# Mutational analysis of an antibody Fv against an Alphabaculovirus endonuclease

The target was an endonuclease from an unclassified Alphabaculovirus, possibly a single domain of the protein.

Target sequence: MFDNRLYSIYIIQTDKNQYYTGITSNVKKRFQQHVNGNGAKFLKCKNKIELVFQTPYTMCLSCSLKVEKKIKKRTKAFKIKLIKGCVDITKLVPPICRKRLCK

Starting Fv: VH: QVHLVQSGAEVKEPGSSVTVSCKASGGSFSNYLLSWVRQAPGQGLEWMGGIRPMFGTATSAQRFQGRVTFTADESTTTVYMDLSSLRSDDTAVYYCARESYGVYFGFTTYPLKSFDSWGQGTLVTVSS VL: EIVMTQSPATLSLSSGERATLSCRASRSVGFVLAWYQQKPGQAPRLLIYDASKRATGFSARFAGSGSGTEFTLTISSLQSEDSAIYYCQQYFSVFSRTFGQGTKVEIK

Predicted structure:
Amino acid sequence: MFDNRLYSIYIIQTDKNQYYTGITSNVKKRFQQHVNGNGAKFLKCKNKIELVFQTPYTMCLSCSLKVEKKIKKRTKAFKIKLIKGCVDITKLVPPICRKRLCK
Amino acid sequence: QVHLVQSGAEVKEPGSSVTVSCKASGGSFSNYLLSWVRQAPGQGLEWMGGIRPMFGTATSAQRFQGRVTFTADESTTTVYMDLSSLRSDDTAVYYCARESYGVYFGFTTYPLKSFDSWGQGTLVTVSS
Amino acid sequence: EIVMTQSPATLSLSSGERATLSCRASRSVGFVLAWYQQKPGQAPRLLIYDASKRATGFSARFAGSGSGTEFTLTISSLQSEDSAIYYCQQYFSVFSRTFGQGTKVEIK
Repeated sequence: MFDNRLYSIYIIQTDKNQYYTGITSNVKKRFQQHVNGNGAKFLKCKNKIELVFQTPYTMCLSCSLKVEKKIKKRTKAFKIKLIKGCVDITKLVPPICRKRLCK
Repeated sequence: QVHLVQSGAEVKEPGSSVTVSCKASGGSFSNYLLSWVRQAPGQGLEWMGGIRPMFGTATSAQRFQGRVTFTADESTTTVYMDLSSLRSDDTAVYYCARESYGVYFGFTTYPLKSFDSWGQGTLVTVSS
Repeated sequence: EIVMTQSPATLSLSSGERATLSCRASRSVGFVLAWYQQKPGQAPRLLIYDASKRATGFSARFAGSGSGTEFTLTISSLQSEDSAIYYCQQYFSVFSRTFGQGTKVEIK
């Protein structure tokens, strides 16, 4: 049994200038859940949120979780560079997972 | 190649409301972040807030909270700014403006730039 | 709220001179700063983004620099068509965009 769903990595900016990284197979639906207060606990106490970055849906769950974890450990300055396209996110993806996803 | 075309000039009485429309063509409307910026005669630029049509989420600048509403209609690719309780110091040219986004190695970055496309402006005059 | 302060208010120079416009932010905005050119009766036009990247359609005579709280726009050889008001603007937060009050550049 295997999961055929492909995942996007996304970043949300809060009105307190904090950055939340997540993964999902549907960014529009997941972001709306966050807006409605039905999403991540971190975001429930924030007044306003906005989607500021997303990847295409090209990663399996395992790769997306690994990349998400790597991004979460980085500084705010790194996340801003990622959002602005100054950092190549594909260098965070394990080589084996890139071959599976980048057809 | 995004074109933003706004509704025509309006003359309003104090205490009334105004709606300014901004029709977008070219590109993907639902992915835009569309903002409103006003400029009183002889004055600088003032950001009022904006809307992201994909999510229907809107943000107003604090000084306009309670008086301004932003809406979007995807079927007509049009955004609207409604400003209520008009005063004489609301006389200004009202611009809609779009923030662009880009593609980087197949990844969408947002926002990529600040306001890279602007409507022609709509003069709203609030008579005394 | 991040306040943007521009100086000078007016810069009157002869054709061919170097114009230097300053913009200061009340808090760090990193490199997330834009400059706009506005001529009378026209909408503003994006000139510089991300502090130093020039928008399409502007000459290499326009250069932006700076980061954090202090930014500069330089016009290396002022032309008559450069007569305009120039605004800096931070977009560090998607929930707040603030403009400087503008610098008017005039040709004597």

The site centered on a target strand running from I49 to Q54, with neighboring loops and helices. In the starting design, heavy CDR-H3 formed backbone hydrogen bonds with this strand, while salt bridges joined heavy R52 to target E50 and light D50 to target K84.

Antibody residues are marked heavy or light, and numbering is sequential along each chain. All structures and outcomes described here were computed, and none was measured experimentally. Each candidate was made from, and compared with, the best design up to that point, called the working design.

## 1. Heavy F107Y and K113S

In simulations of the complex, the heavy F107Y/K113S candidate was predicted to bind more favorably than the starting design and became the working design. Within CDR-H3, heavy Y107 covered target F53, T55, P56 and I89, as phenylalanine had. Heavy position 113 only grazed target K84 before and after, so contacts alone did not explain the gain. Removing a positive charge near that lysine may have eased repulsion.

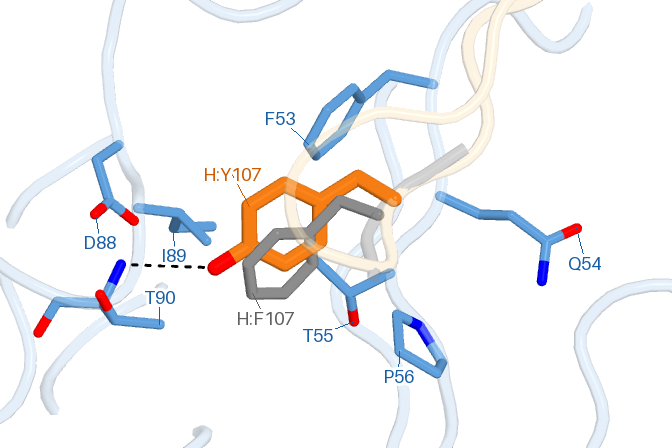
Heavy F107Y is shown with the old side chain in gray, the new one in orange, and target residues including F53, P56 and I89 in blue. Throughout, dashed lines are the polar contacts of just the one model drawn; the discussion ignores those that don't recur across predictions.

## 2. Heavy Y104F and P111G

Checked in silico, heavy Y104F with P111G looked like an upgrade in predicted binding, and both CDR-H3 mutations were kept. Heavy F104 stayed against target K84 and G85 but lost tyrosine's hydrogen bond to the G85 backbone. Heavy G111, like the proline, made only glancing contacts. Heavy T109 gained a hydrogen bond to the target I83 backbone, while heavy T57 left target V35. Glycine's flexibility may have let the loop settle.

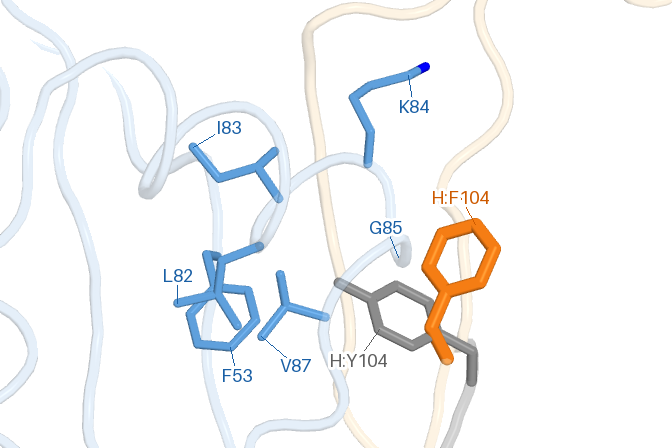
Heavy Y104F is shown with target I83, K84 and G85.

## 3. Heavy G106A and light S93R

For heavy G106A with light S93R, predicted affinity declined, and neither mutation was kept. Both replaced a marginal contact with closer packing: heavy A106 against target P56, and light R93, in CDR-L3, against target N17. However, heavy T57 lost a hydrogen bond to target E50, which may have outweighed these additions.

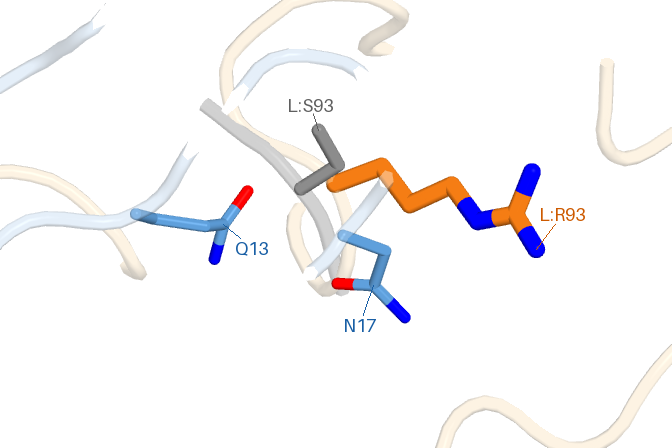
Light S93R is shown with target Q13 and N17.

## 4. Heavy M54I and Y110P

In simulations, the heavy M54I/Y110P candidate was predicted to bind about as favorably as the working design, which was retained. Heavy I54, in CDR-H2, met target K28 more fully than methionine had. Heavy P110 gave up most of tyrosine's strand contacts, including the backbone hydrogen bond with target V52. New packing, including heavy T57 on target V35, may have compensated, although the contacts did not readily explain the tie.

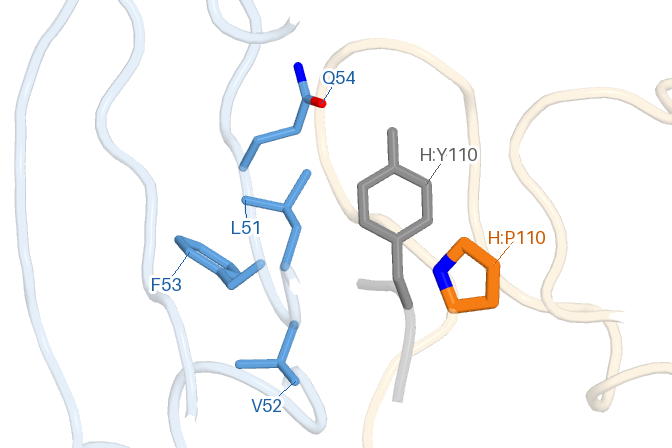
Heavy Y110P is shown with target L51 through Q54.

## 5. Heavy G106V and S113N

Checked in silico, heavy G106V with S113N looked neutral for predicted binding and was not adopted. Despite its bulk, heavy V106 only brushed target T55 and P56. Heavy N113 added a hydrogen bond to target K84, and heavy G111 paired with the target V52 backbone, but these bonds brought no clear net benefit.

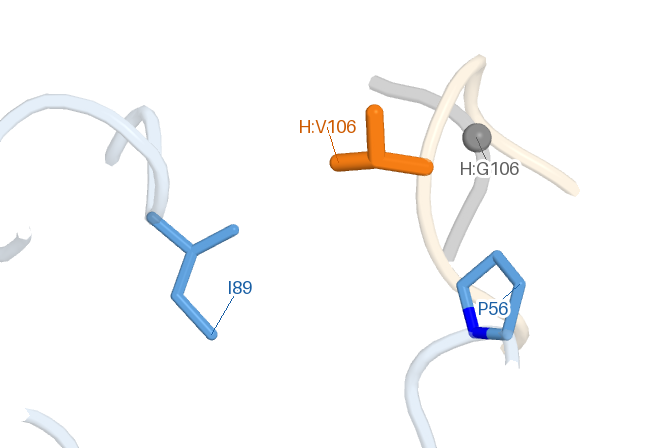
Heavy G106V is shown with target P56 and I89.

## 6. Heavy Y110M and L112P

For heavy Y110M with L112P, predicted affinity declined sharply, and the candidate was dropped. Heavy M110 preserved strand packing and backbone pairing but lost the hydrogen bond to target Q54. Heavy P112 lost leucine's hydrophobic contacts with target I80 and I83. Since a more drastic change at heavy position 110 had been tolerated in candidate 4, L112P was the likelier cause.

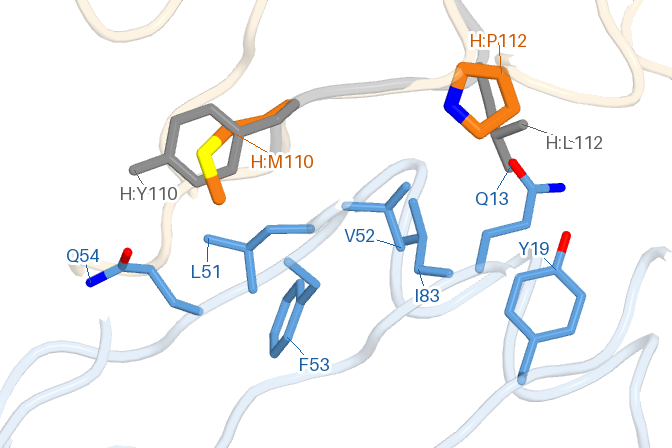
Heavy Y110M and L112P are shown with target L51 through Q54 and I83.

## 7. Heavy F105R and T109F

In simulations, the heavy F105R/T109F candidate was predicted to bind more favorably and became the working design. Heavy R105 gave up phenylalanine's packing on target V87 and D88. Heavy F109 exchanged threonine's contacts with target I83 for packing on F53 and G85. Heavy F104 disengaged, while heavy Y110 reached target F53, and heavy G111 and A58 gained backbone hydrogen bonds with target V52 and K48, respectively. The gain may have reflected a closer fit around the strand's aromatic F53.

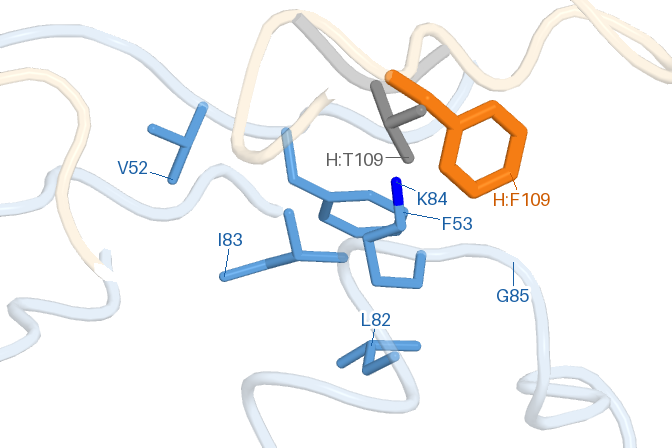
Heavy T109F is shown with target F53, I83 and G85.

## 8. Heavy Y107L and light F92N

Checked in silico, heavy Y107L with light F92N roughly matched the working design in predicted binding and was not kept. Heavy L107 lost target P56 but still covered F53, T55 and I89, suggesting that an aliphatic side chain could serve there. Light N92 kept the backbone hydrogen bond to target Q13 but shed the ring's contacts with N17 and I80.

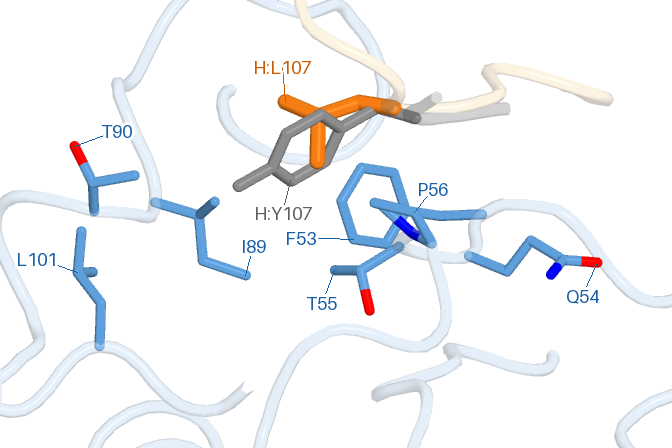
Heavy Y107L is shown with target F53, T55, P56 and I89.

## 9. Heavy F55N and G111R

For heavy F55N with G111R, predicted affinity fell steeply, and both mutations were discarded. Heavy F55, in CDR-H2, had rested on target K28, F31 and L51, whereas the small, polar asparagine found no stable contact. Heavy R111 traded backbone pairing with target V52 for packing on I83 and K84, bringing two positive charges together. Either change could have outweighed a new salt bridge between heavy R105 and target D88.

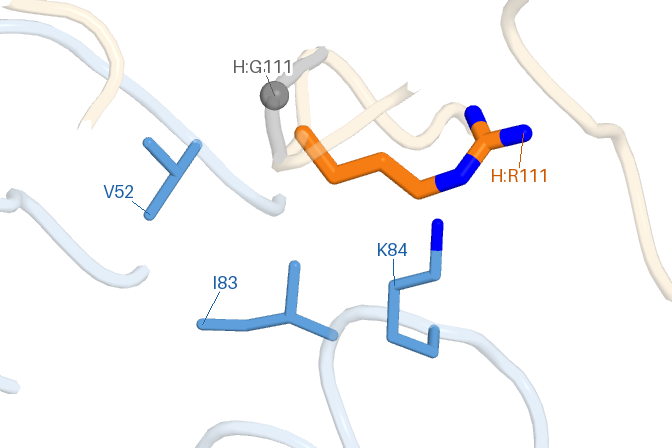
Heavy G111R is shown with target V52, I83 and K84.

## 10. Heavy R52I and F55Y

In simulations, the heavy R52I/F55Y candidate was predicted to bind far less favorably and was set aside. Heavy I52, in CDR-H2, could not replace arginine's salt bridge to target E50, and heavy T57 also lost its hydrogen bond there, although heavy T59 gained one. Heavy Y55 kept target K28 and L51, exchanged F31 for V27, and hydrogen-bonded to Q54. The missing charge pair was a plausible cause, but it was not tested alone.

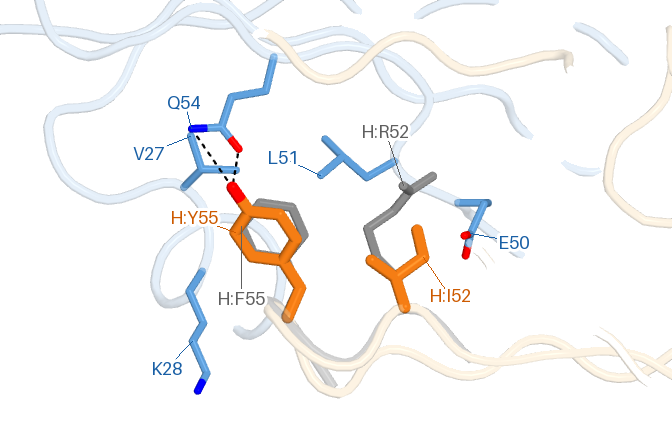
Heavy R52I and F55Y are shown with target K28, E50, L51 and Q54, with the old binder laid onto the new pose.

## 11. Light S93D and F95P

Checked in silico, light S93D with F95P looked like a major downgrade in predicted binding, and the working design stood. In CDR-L3, light F95 had spanned target T14, D15, K48, I49 and E50, whereas proline reached only K48. Light D93 gained a hydrogen bond to target N17, and light R97 formed a salt bridge with target E50. These apparently could not offset the missing ring and the accompanying loss of CDR-H2 contacts.

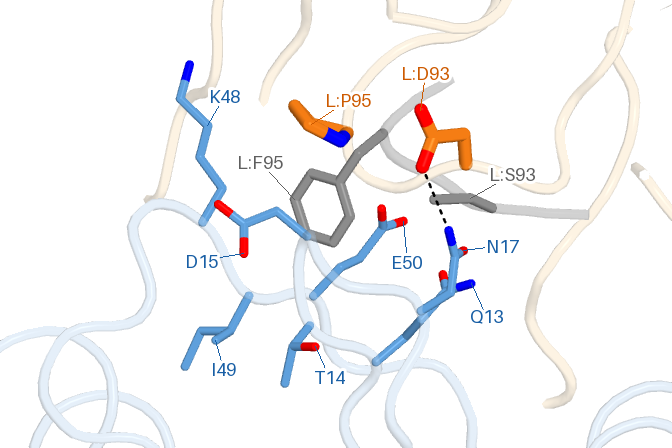
Light S93D and F95P are shown with target D15, N17, K48 and E50.

## 12. Heavy T59V and light V94D

For heavy T59V with light V94D, predicted affinity dropped greatly, and neither was retained. Heavy V59 lost only a faint contact with target K48. Light D94 preserved valine's contacts but placed a carboxylate beside target E50, making repulsion a likely contributor. Elsewhere, heavy Y107 lost its packing against target F53 and T55.

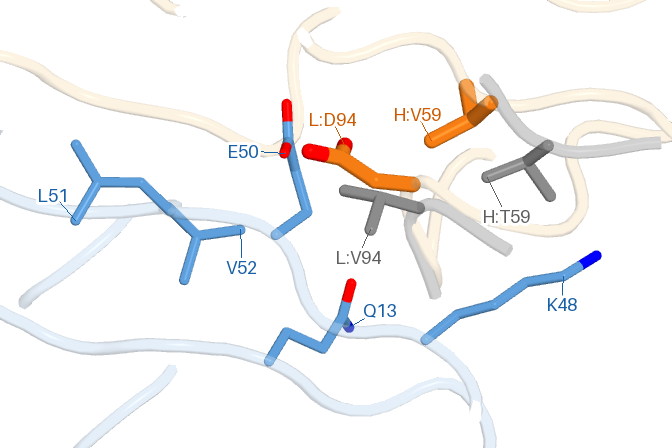
Heavy T59V and light V94D are shown with target Q13, K48 and E50.

## 13. Heavy F109K and light F95P

In simulations, heavy F109K with light F95P was predicted to bind far less favorably and was rejected. The complex could not be placed reliably, so its contacts were unknown. Both mutations removed interface rings, one lying on target F53 and G85, the other spanning the loops around target D15 and K48. Light F95P had now appeared in two large predicted losses, though never alone.

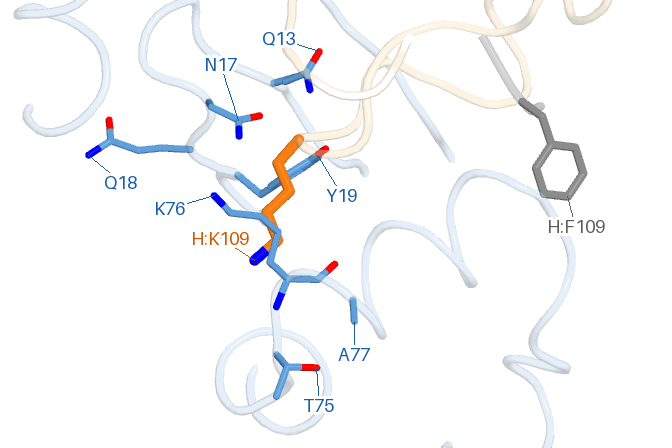
Heavy F109K is shown with target Q13, N17, Y19 and K76, with the variant laid onto the earlier design's pose.

## 14. Heavy Y107E and light V32Y

Checked in silico, heavy Y107E with light V32Y showed much weaker predicted binding and was not carried forward. Heavy E107 kept target F53 and T55 but lost P56 and I89, and its charge probably suited this largely nonpolar patch poorly. Light Y32, in CDR-L1, kept target K84 and added I80, while heavy L112 and light F92 both lost that isoleucine, suggesting crowding.

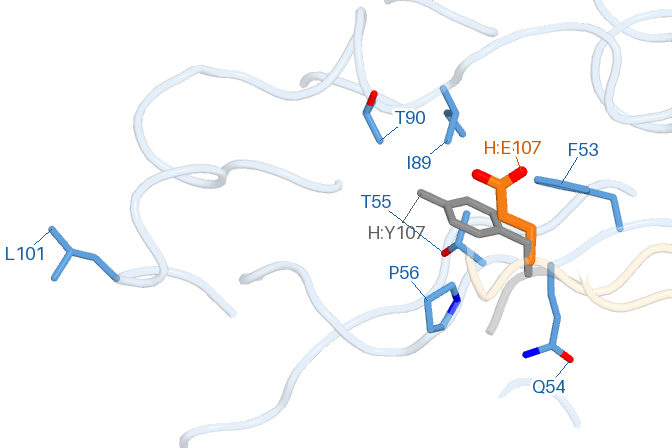
Heavy Y107E is shown with target F53, T55, P56 and I89.

## 15. Heavy R52Q and light F92V

For heavy R52Q with light F92V, predicted affinity declined, leaving the working design unchanged. Heavy Q52 still touched target E50 but formed no salt bridge. Light V92 lost packing on target N17 and I80. Because the same packing loss had been tolerated in candidate 8, the salt bridge was the likelier explanation.

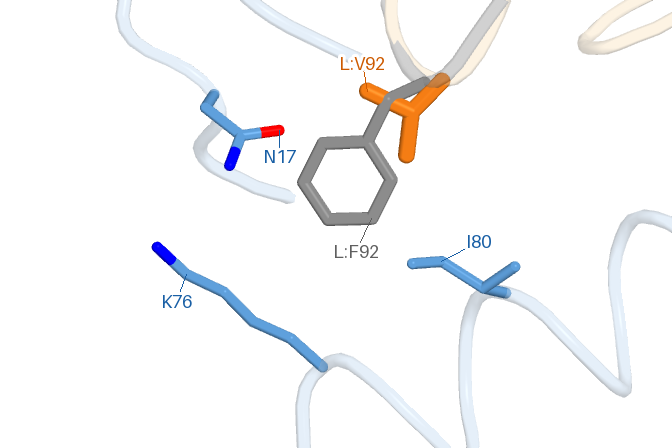
Light F92V is shown with target N17, K76 and I80.

## 16. Heavy Y107F and T108S

In simulations, the heavy Y107F/T108S candidate was predicted to bind about as favorably as the working design and was not adopted. Heavy F107 reproduced tyrosine's packing, and heavy S108 maintained backbone pairing with target Q54. The tyrosine hydroxyl thus seemed dispensable, pointing indirectly to heavy K113S as the useful mutation in candidate 1.

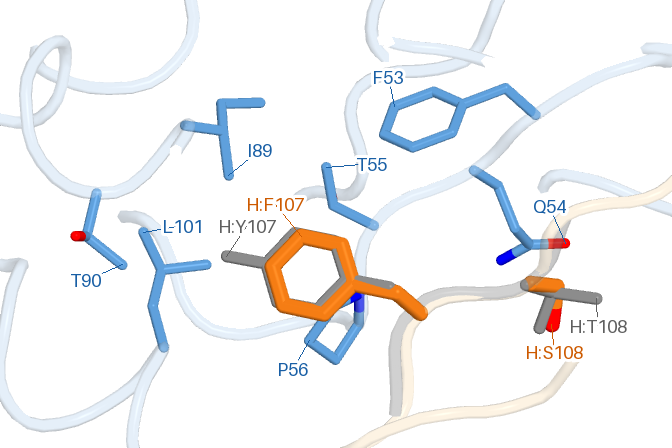
Heavy Y107F and T108S are shown with target F53, Q54, P56 and I89.

## Final design and target preferences

The best design was candidate 7, carrying heavy Y104F, F105R, F107Y, T109F, P111G and K113S. It was predicted to bind far better than the start, with moderate confidence in the modelled interface.

Final Fv: VH: QVHLVQSGAEVKEPGSSVTVSCKASGGSFSNYLLSWVRQAPGQGLEWMGGIRPMFGTATSAQRFQGRVTFTADESTTTVYMDLSSLRSDDTAVYYCARESYGVFRGYTFYGLSSFDSWGQGTLVTVSS VL: EIVMTQSPATLSLSSGERATLSCRASRSVGFVLAWYQQKPGQAPRLLIYDASKRATGFSARFAGSGSGTEFTLTISSLQSEDSAIYYCQQYFSVFSRTFGQGTKVEIK

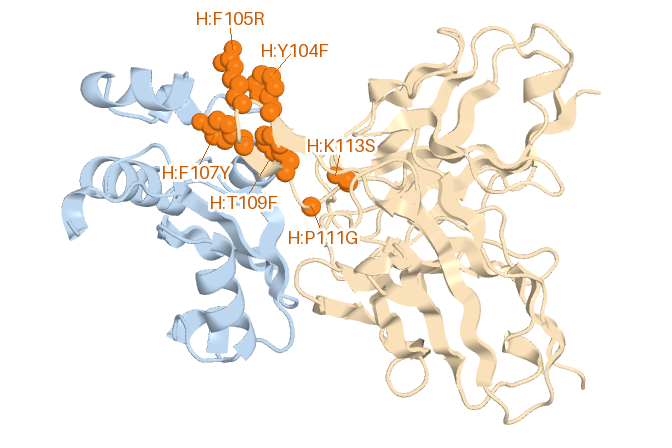
The final complex is shown with the target in pale blue, the binder in pale orange, and side chains that differ from the start as orange spheres.

Because mutations were paired, preferences at single positions remained inferences. The predictions favored a CDR-H3 whose backbone paired with target V52 and Q54. Its preferred residues were an aromatic or leucine at heavy 107, phenylalanine at heavy 109, glycine at heavy 111, leucine at heavy 112 against target I80 and I83, and a small neutral side chain at heavy 113. Heavy 108, heavy 110 and light 92 appeared more tolerant.

Around this loop, the predictions favored phenylalanines at heavy 55 and light 95, and arginine at heavy 52 opposite target E50. The salt bridge from light D50 to target K84 persisted, but that position was never varied. The predictions disfavored candidates with like charges beside target E50 or K84, charged residues at heavy 107 or 109, proline at heavy 112 or light 95, or added bulk at light 32.